# Mutating an antibody Fv against a Spirochaetaceae DUF3783 protein

The surface covered by this antibody Fv was a mostly helical patch on a DUF3783 domain-containing protein from Spirochaetaceae. Aspartates and a glutamate ran through its middle, with an arginine toward one end and a stretch of tyrosine, leucine and prolines toward the other. All structures and binding changes described here were computed, and none was measured at the bench.

Target sequence: MSESQKHLDNKVVILNGFSNEEIVKIMGEVKKLFDNPKELIFAKTTERSVQMKLTDLIEDISADHAYLQANPPNINKKSE

Starting Fv: VH: EVQLVESGGGLVQPGGSLRLSCAASGLTVSENAMRWVRQAPGKGLEWVSLIYISGGTAYADSVKGRFIISRHNSKNILYLQMNSLRAEDTAVYFCARSESRFGLDVWGQGTAVTVSA VL: DIQLTQSPSFLSASVGDRVTITCRASQGIGIILAWYQQKPGRAPKLLIYAASRLHSGVPSRFSGSGSGTVFTLTISSLQPEDFATYYCQQSDYSRMTFGQGTKLEIK

Structure prediction before any mutation:
Amino acid sequence: MSESQKHLDNKVVILNGFSNEEIVKIMGEVKKLFDNPKELIFAKTTERSVQMKLTDLIEDISADHAYLQANPPNINKKSE
Amino acid sequence: EVQLVESGGGLVQPGGSLRLSCAASGLTVSENAMRWVRQAPGKGLEWVSLIYISGGTAYADSVKGRFIISRHNSKNILYLQMNSLRAEDTAVYFCARSESRFGLDVWGQGTAVTVSA
Amino acid sequence: DIQLTQSPSFLSASVGDRVTITCRASQGIGIILAWYQQKPGRAPKLLIYAASRLHSGVPSRFSGSGSGTVFTLTISSLQPEDFATYYCQQSDYSRMTFGQGTKLEIK
């Protein structure tokens, strides 16, 4: 009922079995549904993440998301 | 000021057991993901174990089944119980705070463990 | 597990030199890569997180770059206090691995 329960208020989308190209399309469409799409946490499954307890997985991806929001990288330039 | 102080290292025979402690001040052990990382003499760094805020645990393959990470929340202490010790477990053991997957920002100064007959 | 290989393993350079250390991952890790400095008898100190972000209090002569599988740490003008061993590190959720280290000696 403490700090760990606050991760359950996060909006998490877990994607399994999609190509990177499909994930980009899915994220783009889902973000359009929300006024503040930066609150959405997207995570692709990996061989390791599918074996984790969901609570631990959500803790990890939530911590990363919060950290990046507090310390945003300057990487939004397109390189084609 | 945030500090982590390890203790409990020493000389132990193969097959023996030892419990390391990591006393925290300026941070709350139960509110942070905490890790153990070790360094054999003259060698690089090796991750050993993690305890999540939720209480979930994880271990390196080399120590799984022999080492147990735990914490005592009211004492604000992280532990590493090391059983069935082997010569390759000889190392300096550090505790560290894992704020995210991007790095370990707080480290203790380490406690030395020597496993020798 | 994901392996990290640093190059070079050993480096000797003069004060004022520009130094580059490379870390190569055995598979893509995005930007989940950190760099540490460790002086003899001391705990590691975080320098760079998220591949390119300077940790608080780290001198601006340190910089990191890269994504995916190849990453670099650069010291733009080497100072006497930069004598140390440098490690890269990645996290695959709970599982963390380090490069083998690069020992930097300064004349």

HC and LC denote the binder's heavy and light chains, and numbering is sequential along each chain, not by an antibody scheme. In the starting model, CDR-H2 lay against target Asp56, Glu59 and Asp60, and CDR-H3 against target Asp64, Tyr67 and Leu68. CDR-L3 covered the region around target Arg48. Each mutant was built on the running best, initially the starting Fv, and compared with it.

## LC p.Arg95Val

LC p.Arg95Val left computed binding about where it was and was not kept. The CDR-L3 arginine had rested against target Arg48, placing like charges close together. Valine preserved the packing without the charge, and LC Asp92 gained a backbone hydrogen bond to the same target residue. The apparent repulsion had presumably cost little.

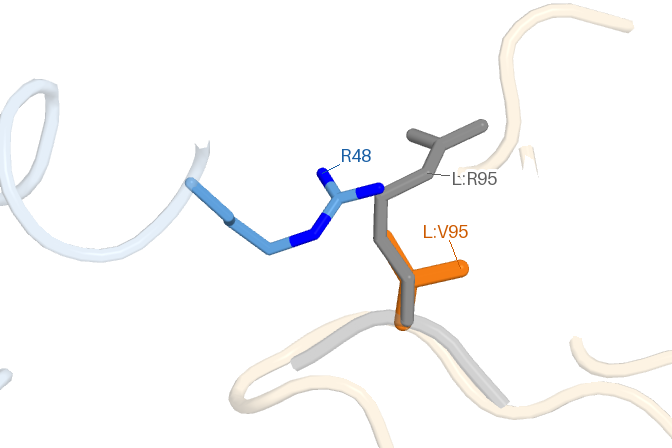
LC p.Arg95Val beside target Arg48, with the old side chain in gray, the new one in orange and the target in blue. In every panel, a dashed line is a polar contact in that particular model; the text follows the consensus of the predictions, so the two can differ.

## HC p.Tyr52Ile

With HC p.Tyr52Ile, computed binding went down sharply, and the mutation was discarded. This CDR-H2 tyrosine had lain across target Asp56, Glu59 and Asp60, hydrogen-bonding to the last. The mutant could not be placed reliably on the target, probably because isoleucine offers neither a broad ring nor a hydroxyl.

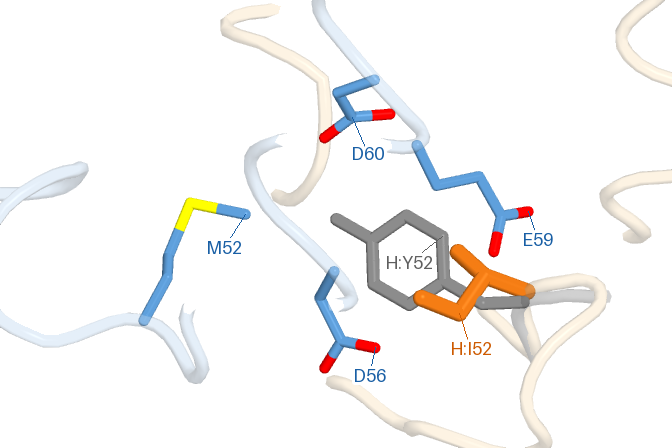
HC p.Tyr52Ile laid onto the earlier pose, with target Met52, Asp56, Glu59 and Asp60.

## HC p.Tyr52Trp

HC p.Tyr52Trp came out behind in the prediction, so tyrosine stayed. Again there was no trustworthy pose from which to read new contacts. Tryptophan is aromatic and can donate a hydrogen bond, which may explain why it lost less than isoleucine. Its larger ring and differently placed donor, however, probably suited target Asp60 less well than the phenol had.

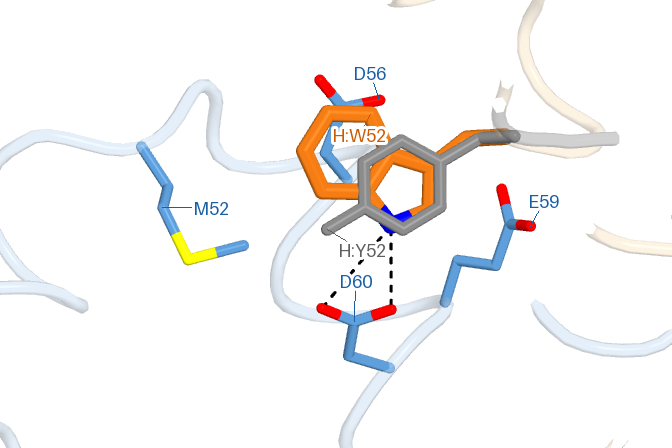
HC p.Tyr52Trp with target Met52, Asp56, Glu59 and Asp60.

## HC p.Ser54Ala

The HC p.Ser54Ala mutant was predicted to be about level with the running best and was not adopted. Removing this CDR-H2 hydroxyl removed a hydrogen bond to target Asp56, while the residue's backbone bond to target Glu59 survived. The side-chain bond thus looked dispensable, as can happen when water readily replaces a partner.

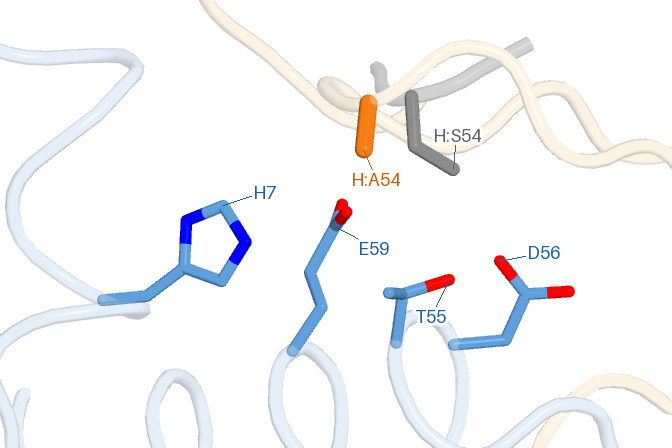
HC p.Ser54Ala with target His7, Thr55, Asp56 and Glu59.

## HC p.Arg101Glu

HC p.Arg101Glu fell far behind in the prediction and was dropped. The CDR-H3 arginine had engaged target Asp64 through packing, a salt bridge and a hydrogen bond from its own backbone. With glutamate, the model found no convincing placement. The likely cause was that charge reversal turned attraction to this acidic surface into repulsion.

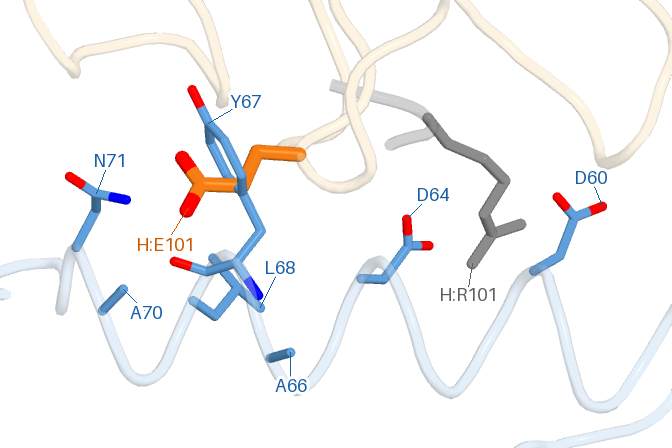
HC p.Arg101Glu on the earlier pose, with target residues including Asp60, Asp64 and Tyr67.

## HC p.Ser100Gly and LC p.Asp92Arg

Combining HC p.Ser100Gly with LC p.Asp92Arg sent computed binding steeply down, and neither was retained. HC Ser100 in CDR-H3 had touched target Tyr67, while LC Asp92 in CDR-L3 had formed a salt bridge with target Arg48. The mutant's pose was uncertain. An arginine facing an arginine was a plausible culprit, but glycine could also have loosened CDR-H3, and the effects could not be separated.

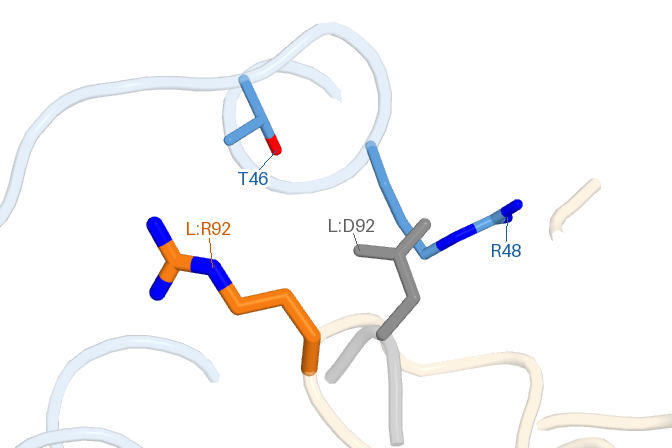
LC p.Asp92Arg on the earlier pose, with target Thr46 and Arg48.

## HC p.Ser54Asp and HC p.Gly56Asp

HC p.Ser54Asp and HC p.Gly56Asp together came out far behind in the prediction and were set aside. In CDR-H2, the serine had hydrogen-bonded to target Asp56 and the glycine had just grazed it. No dependable complex emerged, presumably because the new carboxylates faced target Asp56 and Glu59. Since alanine had been tolerated at HC position 54, added charge or bulk seemed a likelier cause than the missing hydroxyl.

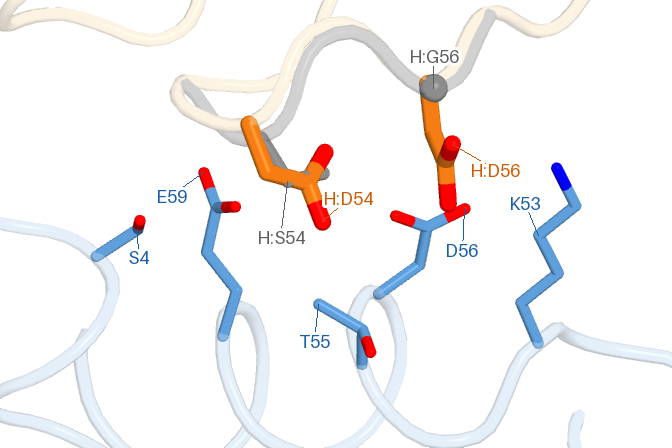
HC p.Ser54Asp and HC p.Gly56Asp on the earlier pose, with target residues including Lys53, Asp56 and Glu59.

## HC p.Ser100Trp and LC p.Asp92Gln

For HC p.Ser100Trp with LC p.Asp92Gln, computed binding went down by a wide margin, and the running best stood. The new contacts were too uncertain to interpret. Neutral glutamine could not preserve the salt bridge to target Arg48, and tryptophan may have been too large for the serine's place beside target Tyr67. Either or both could have been responsible.

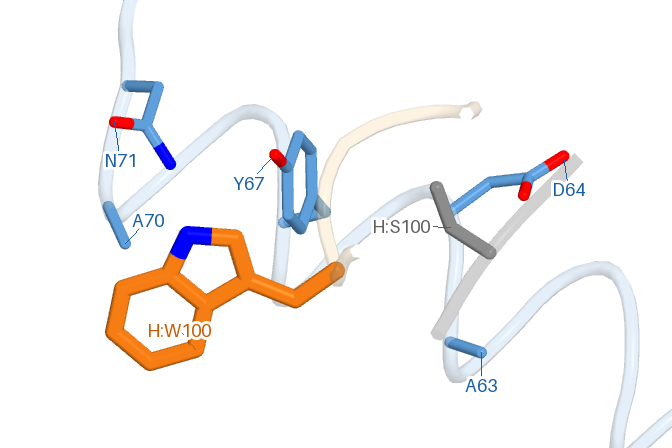
HC p.Ser100Trp on the earlier pose, with target residues including Ala63, Asp64 and Tyr67.

## HC p.Ile53Val and HC p.Glu99Arg

The mutant carrying HC p.Ile53Val and HC p.Glu99Arg came out ahead in the prediction and became the running best. In CDR-H2, valine did what isoleucine had done, packing against target Ser4 and Glu59 and keeping its backbone hydrogen bond to the latter. In CDR-H3, the glutamate had only brushed target Ala63 and Tyr67, whereas arginine lay against that tyrosine.

Exchanging a negative charge for a positive one near an acidic surface could also have helped. That made the arginine a tempting explanation, but neither mutation was tested alone.

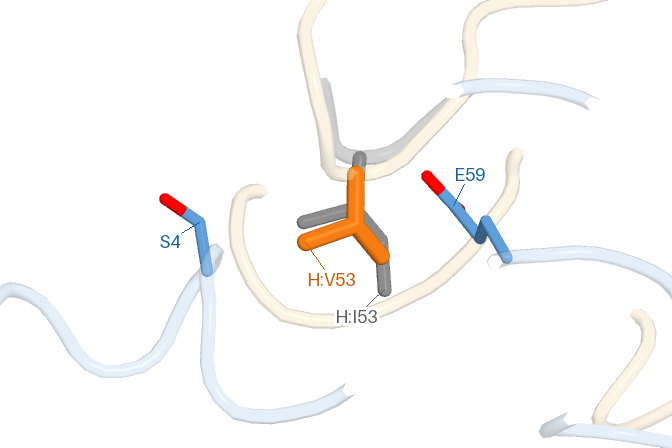
HC p.Ile53Val with target Ser4 and Glu59.

## LC p.Ile31Pro

LC p.Ile31Pro made no appreciable difference to computed binding and was left out. The CDR-L1 isoleucine had scarcely reached target Lys77, and proline made no consistent contact. Elsewhere, LC Tyr49 lost its packing against target Asn71, while HC Glu31 no longer sat close to the like-charged target Glu3. These shifts may have cancelled or simply mattered little.

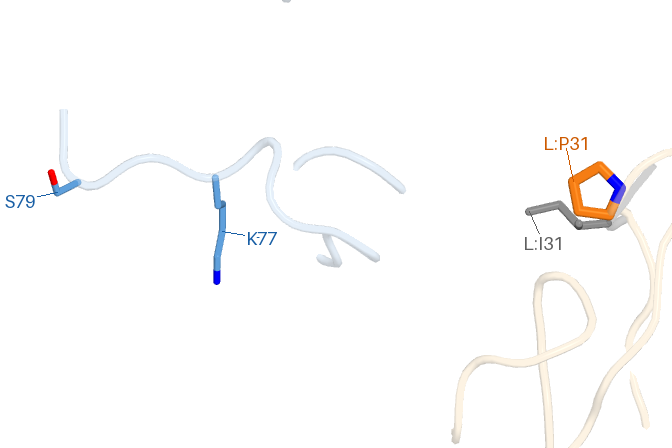
LC p.Ile31Pro with target Lys77 and Ser79.

## HC p.Gly56Ser

With HC p.Gly56Ser, computed binding went up, and the mutation joined the running best. Where glycine had made only glancing contact with target Asp56, serine formed a hydrogen bond to it. A small neutral donor appeared to suit that carboxylate, which the aspartate tried here earlier would be expected to repel.

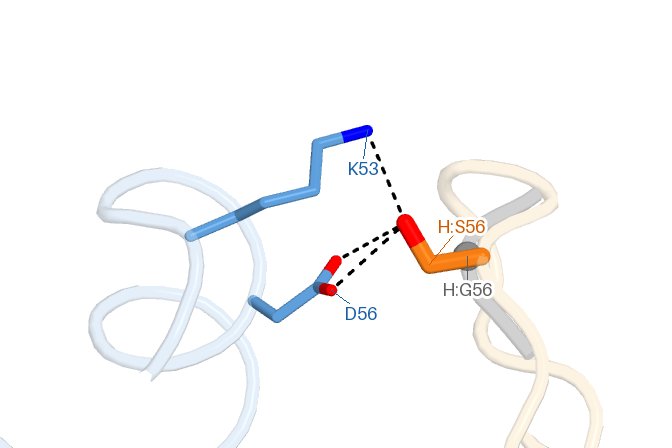
HC p.Gly56Ser with target Lys53 and Asp56.

## HC p.Ala33Tyr and HC p.Arg101Ala

Pairing HC p.Ala33Tyr with HC p.Arg101Ala put the mutant far behind in the prediction, and both were discarded. In CDR-H1, alanine had hardly reached target Glu59, while tyrosine hydrogen-bonded to its backbone and packed against it and target Ala63. HC Ala101 kept the backbone bond to target Asp64 but lost the salt bridge and the packing against target Asp60 and Asp64.

Other contacts shifted too. HC Ser54 traded its hydrogen bond to target Asp56 for one to target Glu59, against which HC Val53 no longer packed. LC Asp1 lost a salt bridge to target Arg48, and LC Tyr93 gained contact with target Ile61. Removal of the arginine was a plausible cause, consistent with HC p.Arg101Glu, but the bulky tyrosine may have shared the blame.

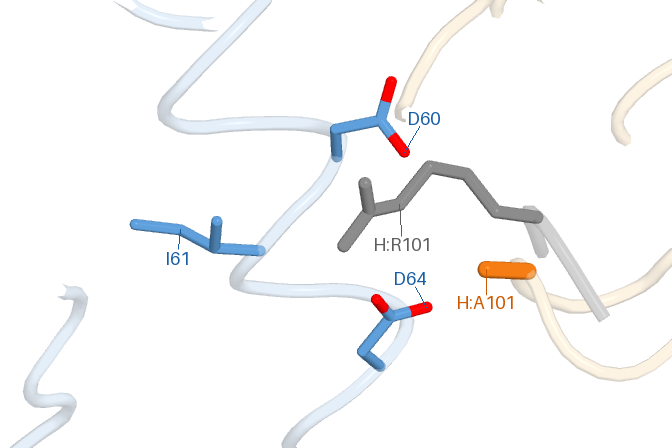
HC p.Arg101Ala with target Asp60, Ile61 and Asp64.

## HC p.Ala33Leu

HC p.Ala33Leu lowered computed binding and was not kept. Alanine had skimmed target Glu59, and leucine extended that faint contact to target Asp60 and Ala63 without packing firmly. LC Tyr93 gained contact with target Ile61, but HC Arg101 lost its packing against target Asp60. A larger hydrophobic group beside these carboxylates may have disturbed the arginine while offering little in return.

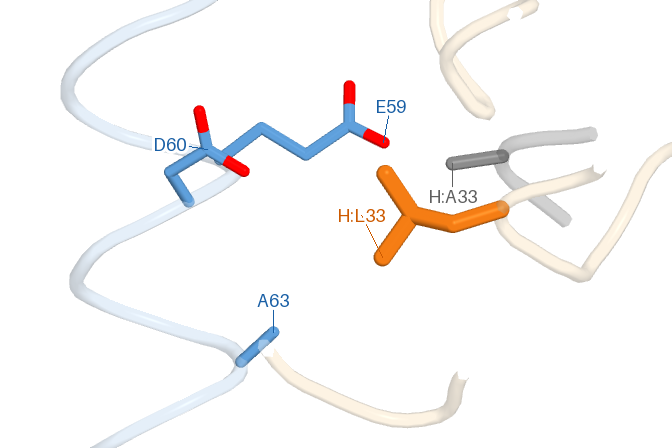
HC p.Ala33Leu with target Glu59, Asp60 and Ala63.

## LC p.Arg53Val

LC p.Arg53Val roughly tied with the running best in the prediction, so arginine remained. This CDR-L2 residue had hydrogen-bonded to the backbone of target Asn71, whereas valine leaned against target Pro73. This edge of the site seemed to accept either a polar or a nonpolar contact.

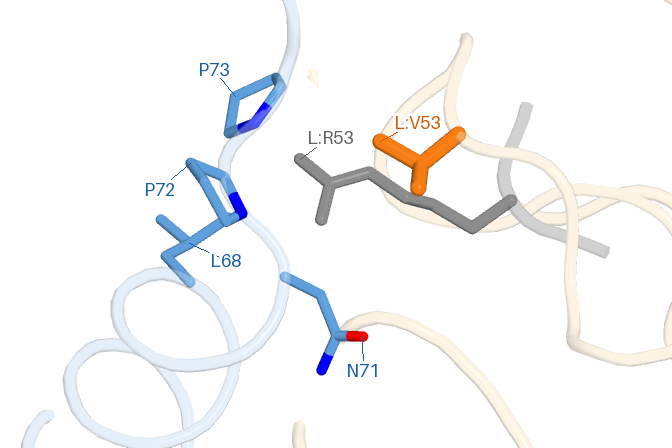
LC p.Arg53Val with target Leu68, Asn71, Pro72 and Pro73.

## HC p.Gly103Ala

HC p.Gly103Ala came out ahead in the prediction and was carried forward. The CDR-H3 glycine had made no persistent contact, and alanine only brushed target Tyr67. Nearby, however, HC Ser100 gained packing and a hydrogen bond with target Asp64. Because alanine restricts the backbone more than glycine, the benefit may have come indirectly, from a better-positioned loop.

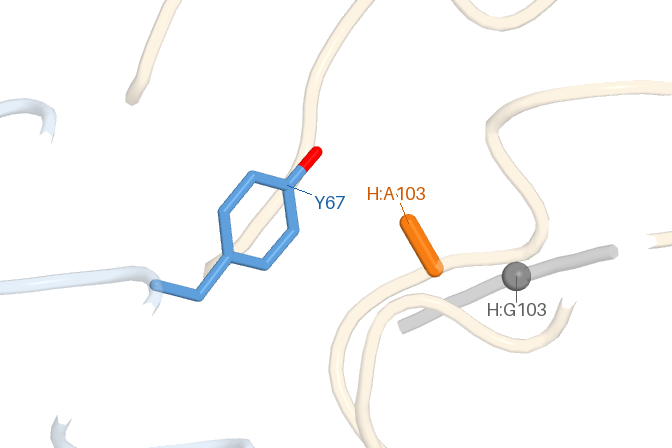
HC p.Gly103Ala with target Tyr67.

## HC p.Tyr52Ile in the updated background

When HC p.Tyr52Ile was repeated on the updated running best, computed binding again went down sharply, and tyrosine was retained. It had still been packing against target Asp56, Glu59 and Asp60 and hydrogen-bonding to the last. Isoleucine once more gave no credible pose, suggesting that the intervening gains could not replace those interactions.

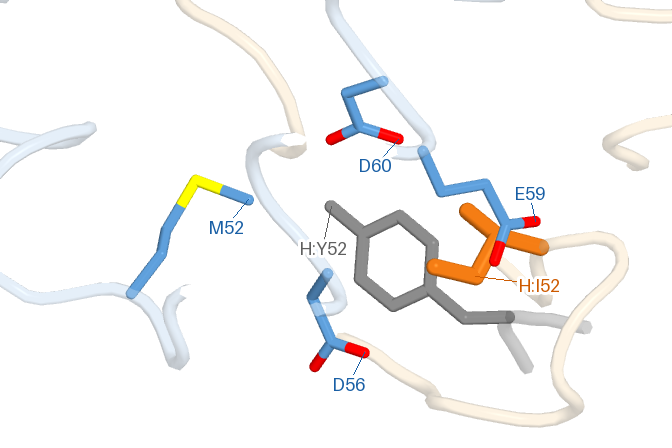
HC p.Tyr52Ile with target Met52, Asp56, Glu59 and Asp60.

## The resulting Fv

The best design overall carried HC p.Ile53Val, p.Gly56Ser, p.Glu99Arg and p.Gly103Ala, with the LC unchanged. It came out far ahead of the starting Fv in the prediction, and its interface was modelled with confidence.

Final Fv: VH: EVQLVESGGGLVQPGGSLRLSCAASGLTVSENAMRWVRQAPGKGLEWVSLIYVSGSTAYADSVKGRFIISRHNSKNILYLQMNSLRAEDTAVYFCARSRSRFALDVWGQGTAVTVSA VL: DIQLTQSPSFLSASVGDRVTITCRASQGIGIILAWYQQKPGRAPKLLIYAASRLHSGVPSRFSGSGSGTVFTLTISSLQPEDFATYYCQQSDYSRMTFGQGTKLEIK

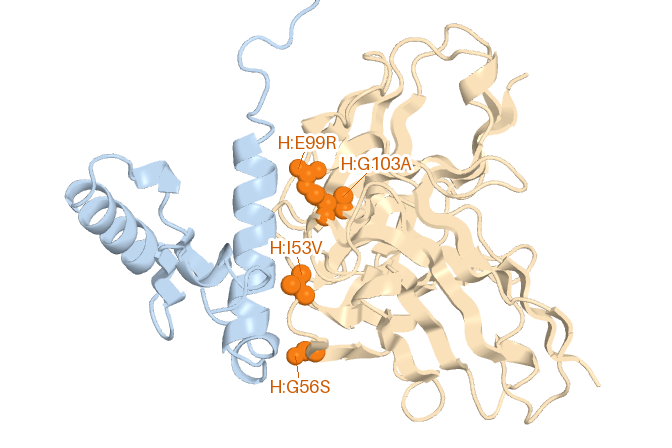
The whole final complex, with the target in pale blue, the binder in pale orange and the side chains that differ from the start as orange spheres.

## What this target wanted from a binder

The predictions favored hydrogen-bond donors and positive charge against the target's acidic stretch. The clearest anchors were tyrosine at HC 52, facing target Asp60, and arginine at HC 101, facing target Asp64. Around them, small residues were preferred: serine at HC 56, alanine at HC 33 and 103, and serine or alanine at HC 54. Valine at HC 53 and arginine at HC 99 were favored as a pair.

LC Asp92 looked worth keeping opposite target Arg48, although it was only ever changed alongside another residue. HC Phe102 supplied aromatic packing around target Tyr67 and Leu68, as LC Tyr93 did around target Met52 and Leu57, but neither was mutated. LC positions 31, 53 and 95 tolerated the replacements tried.

The predictions argued against replacing either anchor, adding bulk at HC 33, or introducing carboxylates opposite target Asp56, Glu59 and Asp64.